The target is a polymerase nucleotidyl transferase domain-containing protein from an Actinomycetes bacterium: MDAAIVVGLQKAKAAFPGADLIVFGSQARGSLRPGSDLDVCALFPTLTKDAFELAYDVSTEIHRHLDLALDVVVCDRQQFNARSQETWTLEYQIRAEGVIV

The starting binder is a nanobody: EVQLVESGGGLVQPGGSLRLSCAASGRTSGVAREGWYRQAPGKGRELVAGIYVGTGSTGYADSVKGRFTISRDNAKNTLYLQMNSLRPEDTAVYYCAFFSASYYGYRVRLKSYWGQGTLVTVSS

In silico complex, binder last:
Amino acid sequence: MDAAIVVGLQKAKAAFPGADLIVFGSQARGSLRPGSDLDVCALFPTLTKDAFELAYDVSTEIHRHLDLALDVVVCDRQQFNARSQETWTLEYQIRAEGVIV
Amino acid sequence: EVQLVESGGGLVQPGGSLRLSCAASGRTSGVAREGWYRQAPGKGRELVAGIYVGTGSTGYADSVKGRFTISRDNAKNTLYLQMNSLRPEDTAVYYCAFFSASYYGYRVRLKSYWGQGTLVTVSS
């Protein structure tokens, strides 16, 4: 994964104490291309506000540091951990292939 | 799938006005929020104004409140930004963005779509 993407995501992560940012999809698999969407899961200990608003805040903060098209997924840790045990879920895919920033 | 084309940028003197347009085409179902962002040289993109598609509720950055107005034409699927009382610090590339949301219980997935940008220069 591109070092500039890692640095940009680390800077964005600082705005969200206690959250993890996890890159998944083609970027996590090393399929880097100019102009590719960046798939990011923002994993919060708990959702302190509406999940849509959190996803929007995360997207906005990442765009302060990276000029890439984004696909942002927001979930809480408890739901993520529970769902990631089932092989057909997105959470399972993120746990299996994701790169923690 | 969603294509956004901005227009209306240009060179204007301080105190002048410009109106930006963002024409959207393609599949716009599921778009929940639209907005204008700007990026000055050497800085990150910042939110300028946003509008919720369902309610029409709007919000503005403090730096533009009272001077800029976001609006949308539902029939033309076009987003506007009316910029009045322009200042040199408003100089930036302006981007429109559309945000499509998918829900699964408490999980939300937000996909963003962006235009190419239109340059606004405020200089005497």

The site on the target combines a helix running from Ala51 to Arg64, a strand from Leu70 to Cys75, and nearby residues including Asp39, Arg83 and Glu91. The nanobody's CDR3 pairs with the strand through backbone hydrogen bonds, while CDR1, CDR2 and the framework meet the helix. Numbering is sequential along each chain, not by an antibody scheme.

All structures here are computed, and each substitution's effect is inferred from prediction rather than measured. Every mutant is made from, and compared with, the reference: the best design up to that point. Substitutions are always in the binder.

The first mutant changes glycine 105 to aspartate and leucine 110 to phenylalanine, which is predicted to hinder binding greatly. Position 105 has no stable contact either way. Leu110 lies against target Phe52, Ala55 and Tyr56, and the ring keeps these and adds Ser59, while binder Tyr104 and Arg109 lose contacts. Crowding is possible, but so is a cost from replacing a flexible glycine.

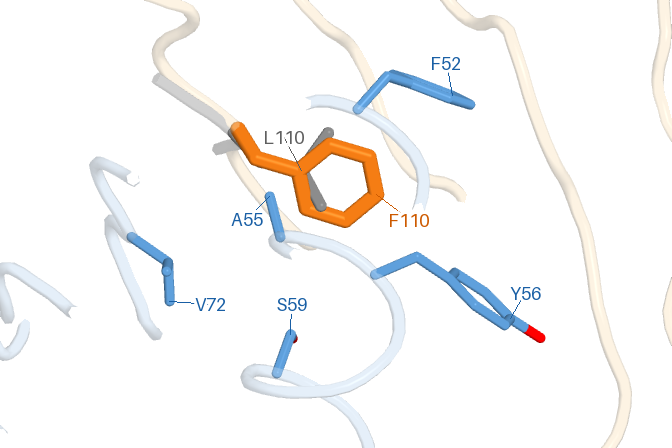
Leucine 110 to phenylalanine beside target Phe52, Ala55, Tyr56 and Ser59, with the old side chain gray, the new one orange and the target blue. Each close-up shows one of several predicted models, with close polar atoms joined by dashes; the discussion ignores those that don't recur across predictions.

With tyrosines 104 and 106 to tryptophan and leucine 110 to lysine, the mutant is expected to lose much affinity. The tyrosines touched target Arg83 and Gln79, but the new complex cannot be placed reliably. A charge in the leucine's hydrophobic seat is a plausible cause.

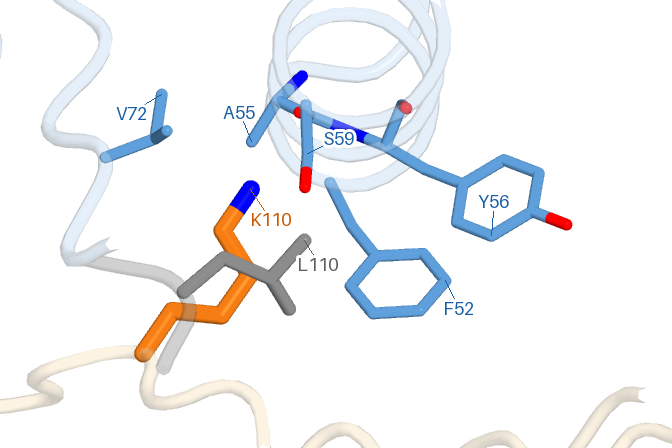
Leucine 110 to lysine, overlaid on the earlier pose, near target Phe52, Ala55 and Tyr56.

Changing phenylalanine 99 to leucine and arginine 109 to valine sharply weakens predicted binding. Position 99 still touches target Tyr56. Arg109 formed salt bridges with target Asp39 and Asp71, whereas valine reaches only Val73, probably leaving those acids without a partner.

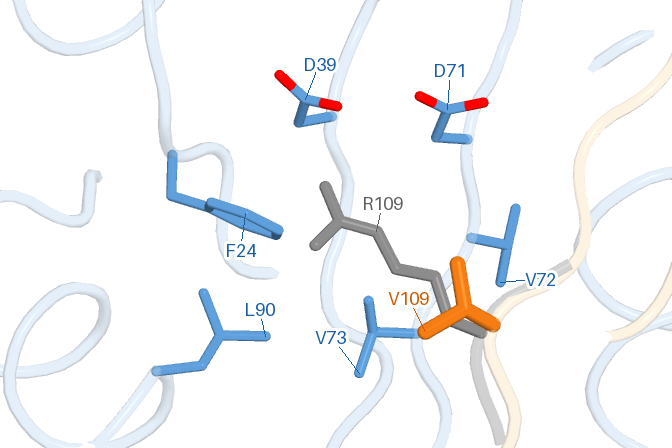
Arginine 109 to valine near target Asp39, Asp71 and Val73.

For this binder, tyrosine 52 to arginine with leucine 110 to tyrosine is modelled as a severe hindrance. Binder Tyr52, in CDR2, touched target Phe52 and hydrogen-bonded to Glu53. The mutant has no dependable placement, so we cannot tell whether losing that ring or enlarging position 110 matters more.

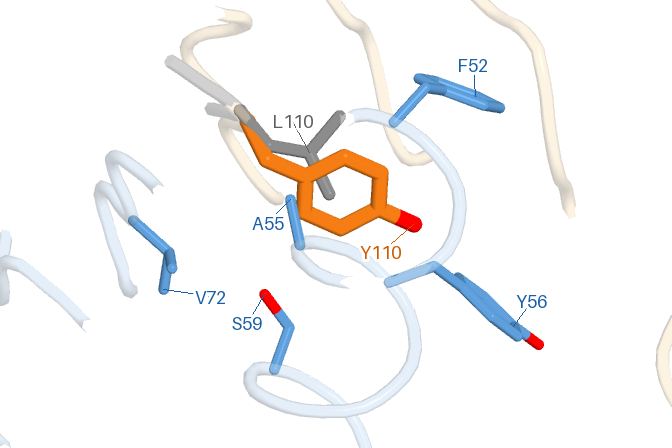
Leucine 110 to tyrosine beside target Phe52, Ala55 and Tyr56.

The mutant with alanine 32 to arginine and arginine 107 to tyrosine is expected to gain affinity. Position 32, in CDR1, stays against target Phe52. Arg107 had a salt bridge to target Glu91 but sat near the positive Arg83. Tyrosine gives up both, keeps contact with Val73, Leu90 and Glu91, and adds Cys75. An uncharged ring may better suit this partly hydrophobic patch. Both substitutions enter the reference.

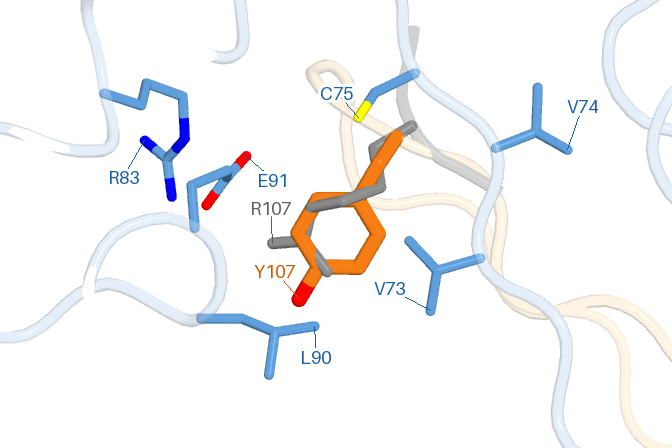
Arginine 107 to tyrosine among target Val73, Cys75, Arg83, Leu90 and Glu91.

Tyrosine 106 to leucine with serine 112 to tryptophan greatly weakens modelled binding. Tyr106 rested against target Arg83, while leucine only grazes Gln79. Tryptophan trades the serine's hydrogen bond to the target Leu70 backbone for contact with Ser59, Thr60 and His63. Added contact, we see, need not offset what is lost.

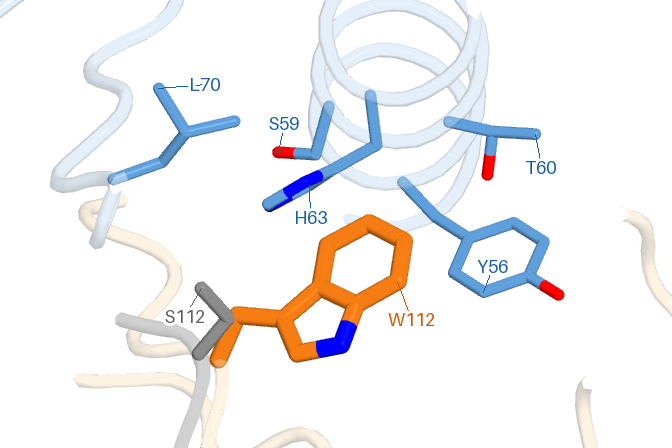
Serine 112 to tryptophan near target Ser59, Thr60, His63 and Leu70.

Changing tyrosines 106 and 107 to phenylalanine and leucine 110 to tryptophan is predicted to hinder binding badly. The resulting arrangement is too uncertain to read. Tryptophan may be too large for the space beside target Ala55, though both tyrosine hydroxyls also disappear.

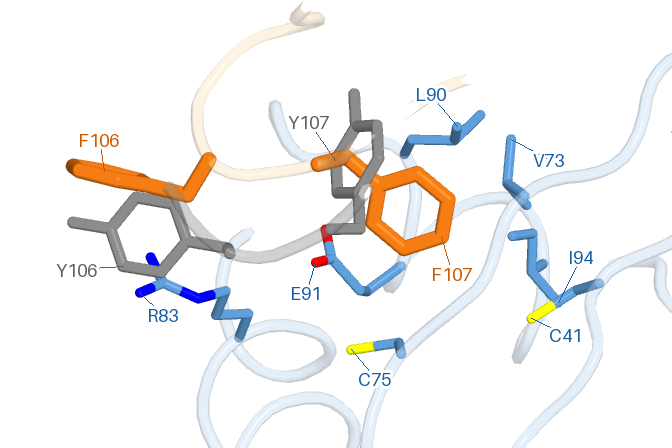
Tyrosines 106 and 107 to phenylalanine near target Val73, Cys75, Arg83 and Glu91.

With tyrosine 106 to tryptophan and tyrosine 107 to glutamate, expected affinity falls steeply. Tryptophan keeps target Arg83 and adds Gln79. Glutamate forms a salt bridge with Arg83 but lies near the negative Glu91 and loses Cys75 and Leu90. This mirrors Arg107: either charge finds both a partner and a repelling neighbour.

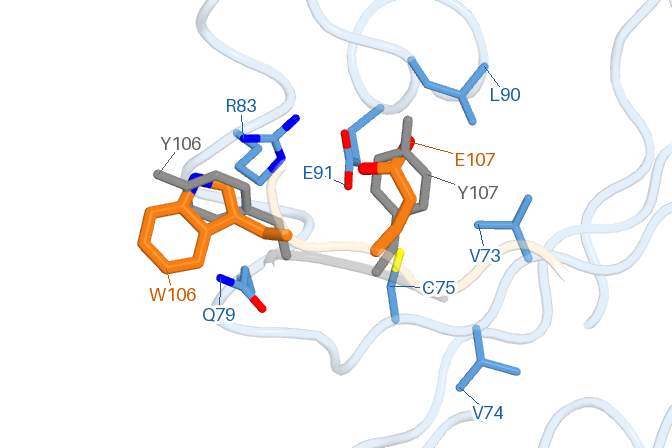
Tyrosine 106 to tryptophan and tyrosine 107 to glutamate near target Gln79, Arg83 and Glu91.

Phenylalanine 99 to tryptophan, leucine 110 to lysine and serine 112 to tryptophan together weaken predicted binding drastically. No trustworthy complex emerges. Large rings and a charge all arrive near the target helix around Tyr56, and any of them could disrupt the fit.

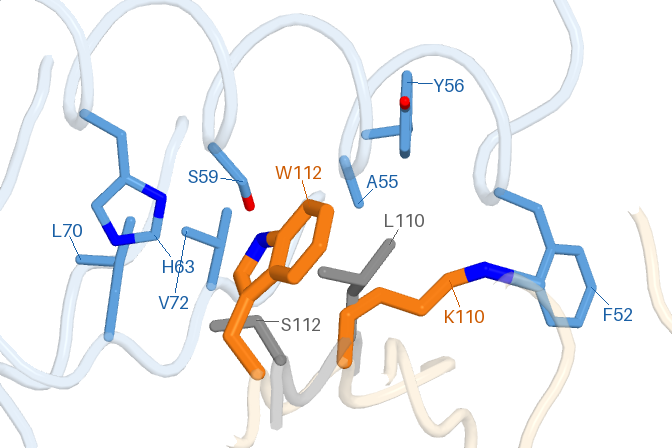
Leucine 110 to lysine and serine 112 to tryptophan near target Phe52, Tyr56, Ser59 and His63.

Changing tyrosines 52 and 107 to phenylalanine is computed to hinder binding strongly. Without its hydroxyl, binder position 52 loses the hydrogen bond to target Glu53. Phe107 extends its contacts to target Val74 and Phe80, while binder Arg109 loses its salt bridge to target Asp39. The polar losses may outweigh the added packing.

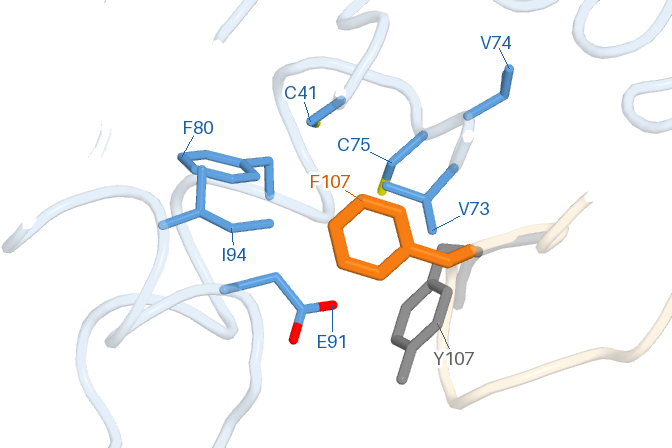
Tyrosine 107 to phenylalanine among target Val73, Val74, Cys75 and Phe80.

The mutant with arginine 32 to glutamate, phenylalanine 99 to histidine and serine 112 to lysine is expected to lose affinity. Positions 32 and 99 keep target Phe52 and Tyr56, respectively. Lysine exchanges the Leu70 hydrogen bond for bonds to target Ser59 and His63. These contacts do not clearly explain the decline.

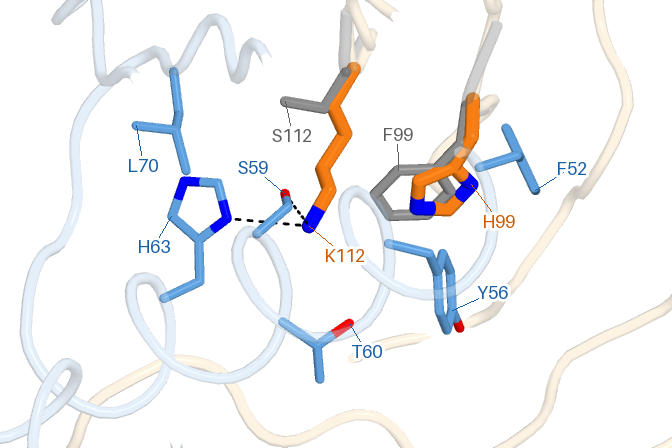
Phenylalanine 99 to histidine and serine 112 to lysine near target Tyr56, Ser59 and His63.

Arginine 32 to glutamate, phenylalanine 99 to proline and serine 112 to methionine greatly strengthen predicted binding. Glu32 stays against target Phe52, proline touches Phe52 as well as Tyr56, and methionine leaves Leu70 for Tyr56. Binder Arg33 regains the salt bridge to target Glu53 that it had at the start. The previous mutant also had Glu32 and that bridge, so the difference between them lies at 99 and 112, where nonpolar side chains probably suit the aromatic surface. All three substitutions enter the reference.

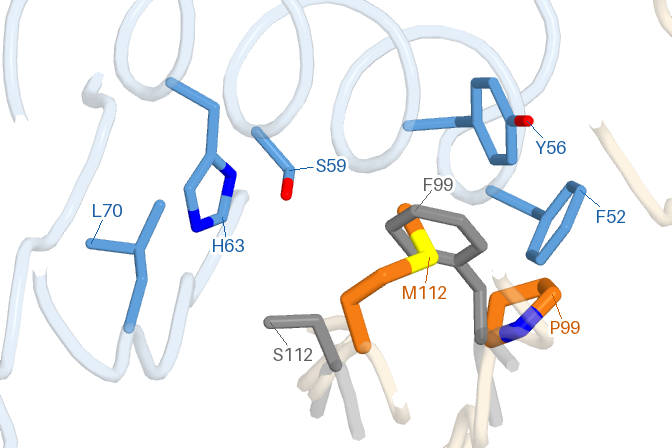
Phenylalanine 99 to proline and serine 112 to methionine beside target Phe52 and Tyr56.

For this binder, arginine 33 to lysine with proline 99 to phenylalanine is predicted to be a major hindrance. Lysine still touches target Phe52 and Tyr56 but misses the Glu53 salt bridge. Position 99 loses Phe52, and binder Met112 shifts from target Tyr56 to His63. Either substitution could be responsible.

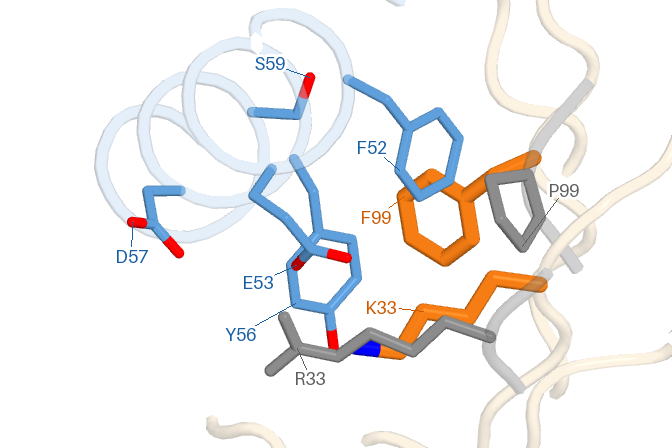
Arginine 33 to lysine and proline 99 to phenylalanine near target Phe52, Glu53 and Tyr56.

With glycine 105 to alanine, valine 108 to asparagine and leucine 110 to phenylalanine, the mutant is expected to lose much affinity. Its placement is uncertain. Gly105 only brushed target Gln79, but Val108 and Leu110 paired with the target strand while their side chains met the helix. Altering both may unsettle that pairing.

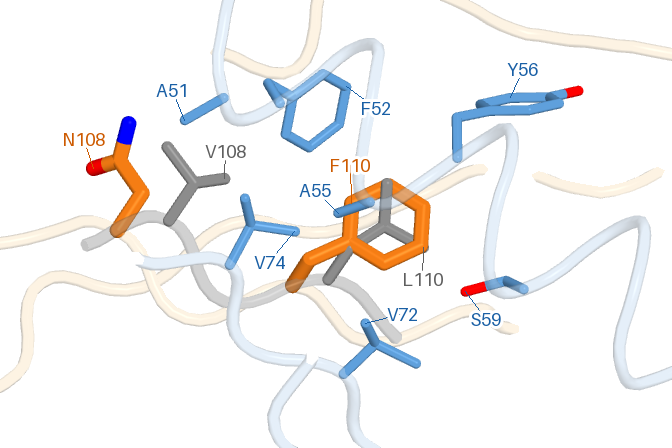
Valine 108 to asparagine and leucine 110 to phenylalanine near target Ala51, Phe52, Val72 and Val74.

Arginine 109 to phenylalanine with methionine 112 to tyrosine severely weakens modelled binding. Again no reliable complex forms. Phenylalanine cannot replace the salt bridges to target Asp39 and Asp71, and tyrosine may fit against Tyr56 less easily than flexible methionine.

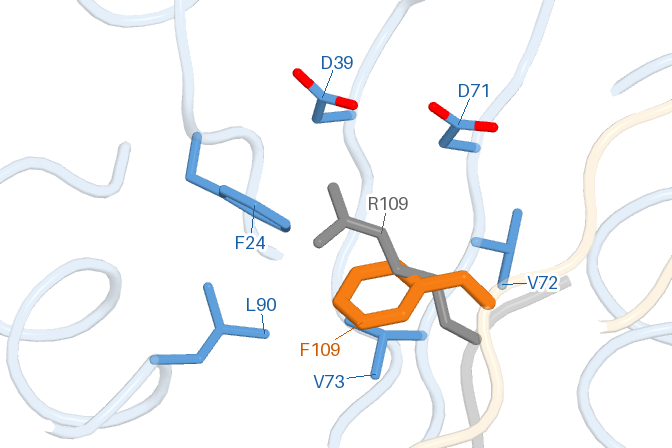
Arginine 109 to phenylalanine near target Asp39, Asp71 and Val73.

Glutamate 32 to alanine, arginine 33 to lysine and methionine 112 to serine are predicted to hinder binding greatly. Alanine keeps target Phe52, but lysine again misses Glu53. Serine hydrogen-bonds to target Ser59 instead of touching Tyr56, and Pro99 loses target Phe52. Proline alone evidently does not secure the predicted gain.

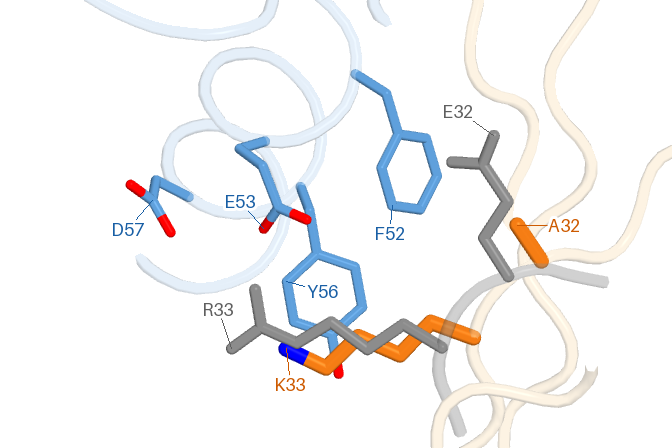
Glutamate 32 to alanine and arginine 33 to lysine near target Phe52, Glu53 and Tyr56.

The best design overall carries Glu32, Pro99, Tyr107 and Met112. Its interface is modelled with confidence, and it is predicted to bind far better than the start: EVQLVESGGGLVQPGGSLRLSCAASGRTSGVEREGWYRQAPGKGRELVAGIYVGTGSTGYADSVKGRFTISRDNAKNTLYLQMNSLRPEDTAVYYCAFPSASYYGYYVRLKMYWGQGTLVTVSS

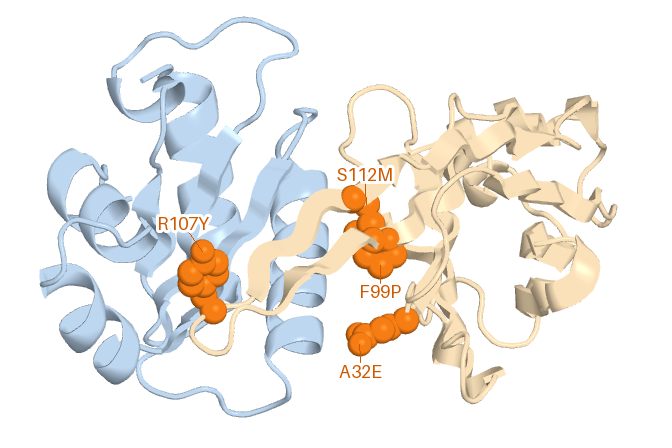
The final complex, with the target pale blue, the binder pale orange and side chains that differ from the start as orange spheres.

What does this target want? Since substitutions came in groups, each preference is an inference. The predictions favor a CDR3 paired with target Val72 and Val74, with binder Val108 and Leu110 turned toward the helix. They favor nonpolar cover for target Phe52 and Tyr56 from Pro99 and Met112, and an uncharged tyrosine at 107 between target Arg83 and Glu91. Among the binder's polar contacts, they favor Arg109 for target Asp39 and Asp71, and Arg33 and Tyr52 for target Glu53.

The predictions argue against rings or lysine at 110, bulky aromatics at 112, a charge at 107, and replacing either of those arginines. Extra contact appears to be a poor trade when it costs a well-placed salt bridge or hydrogen bond.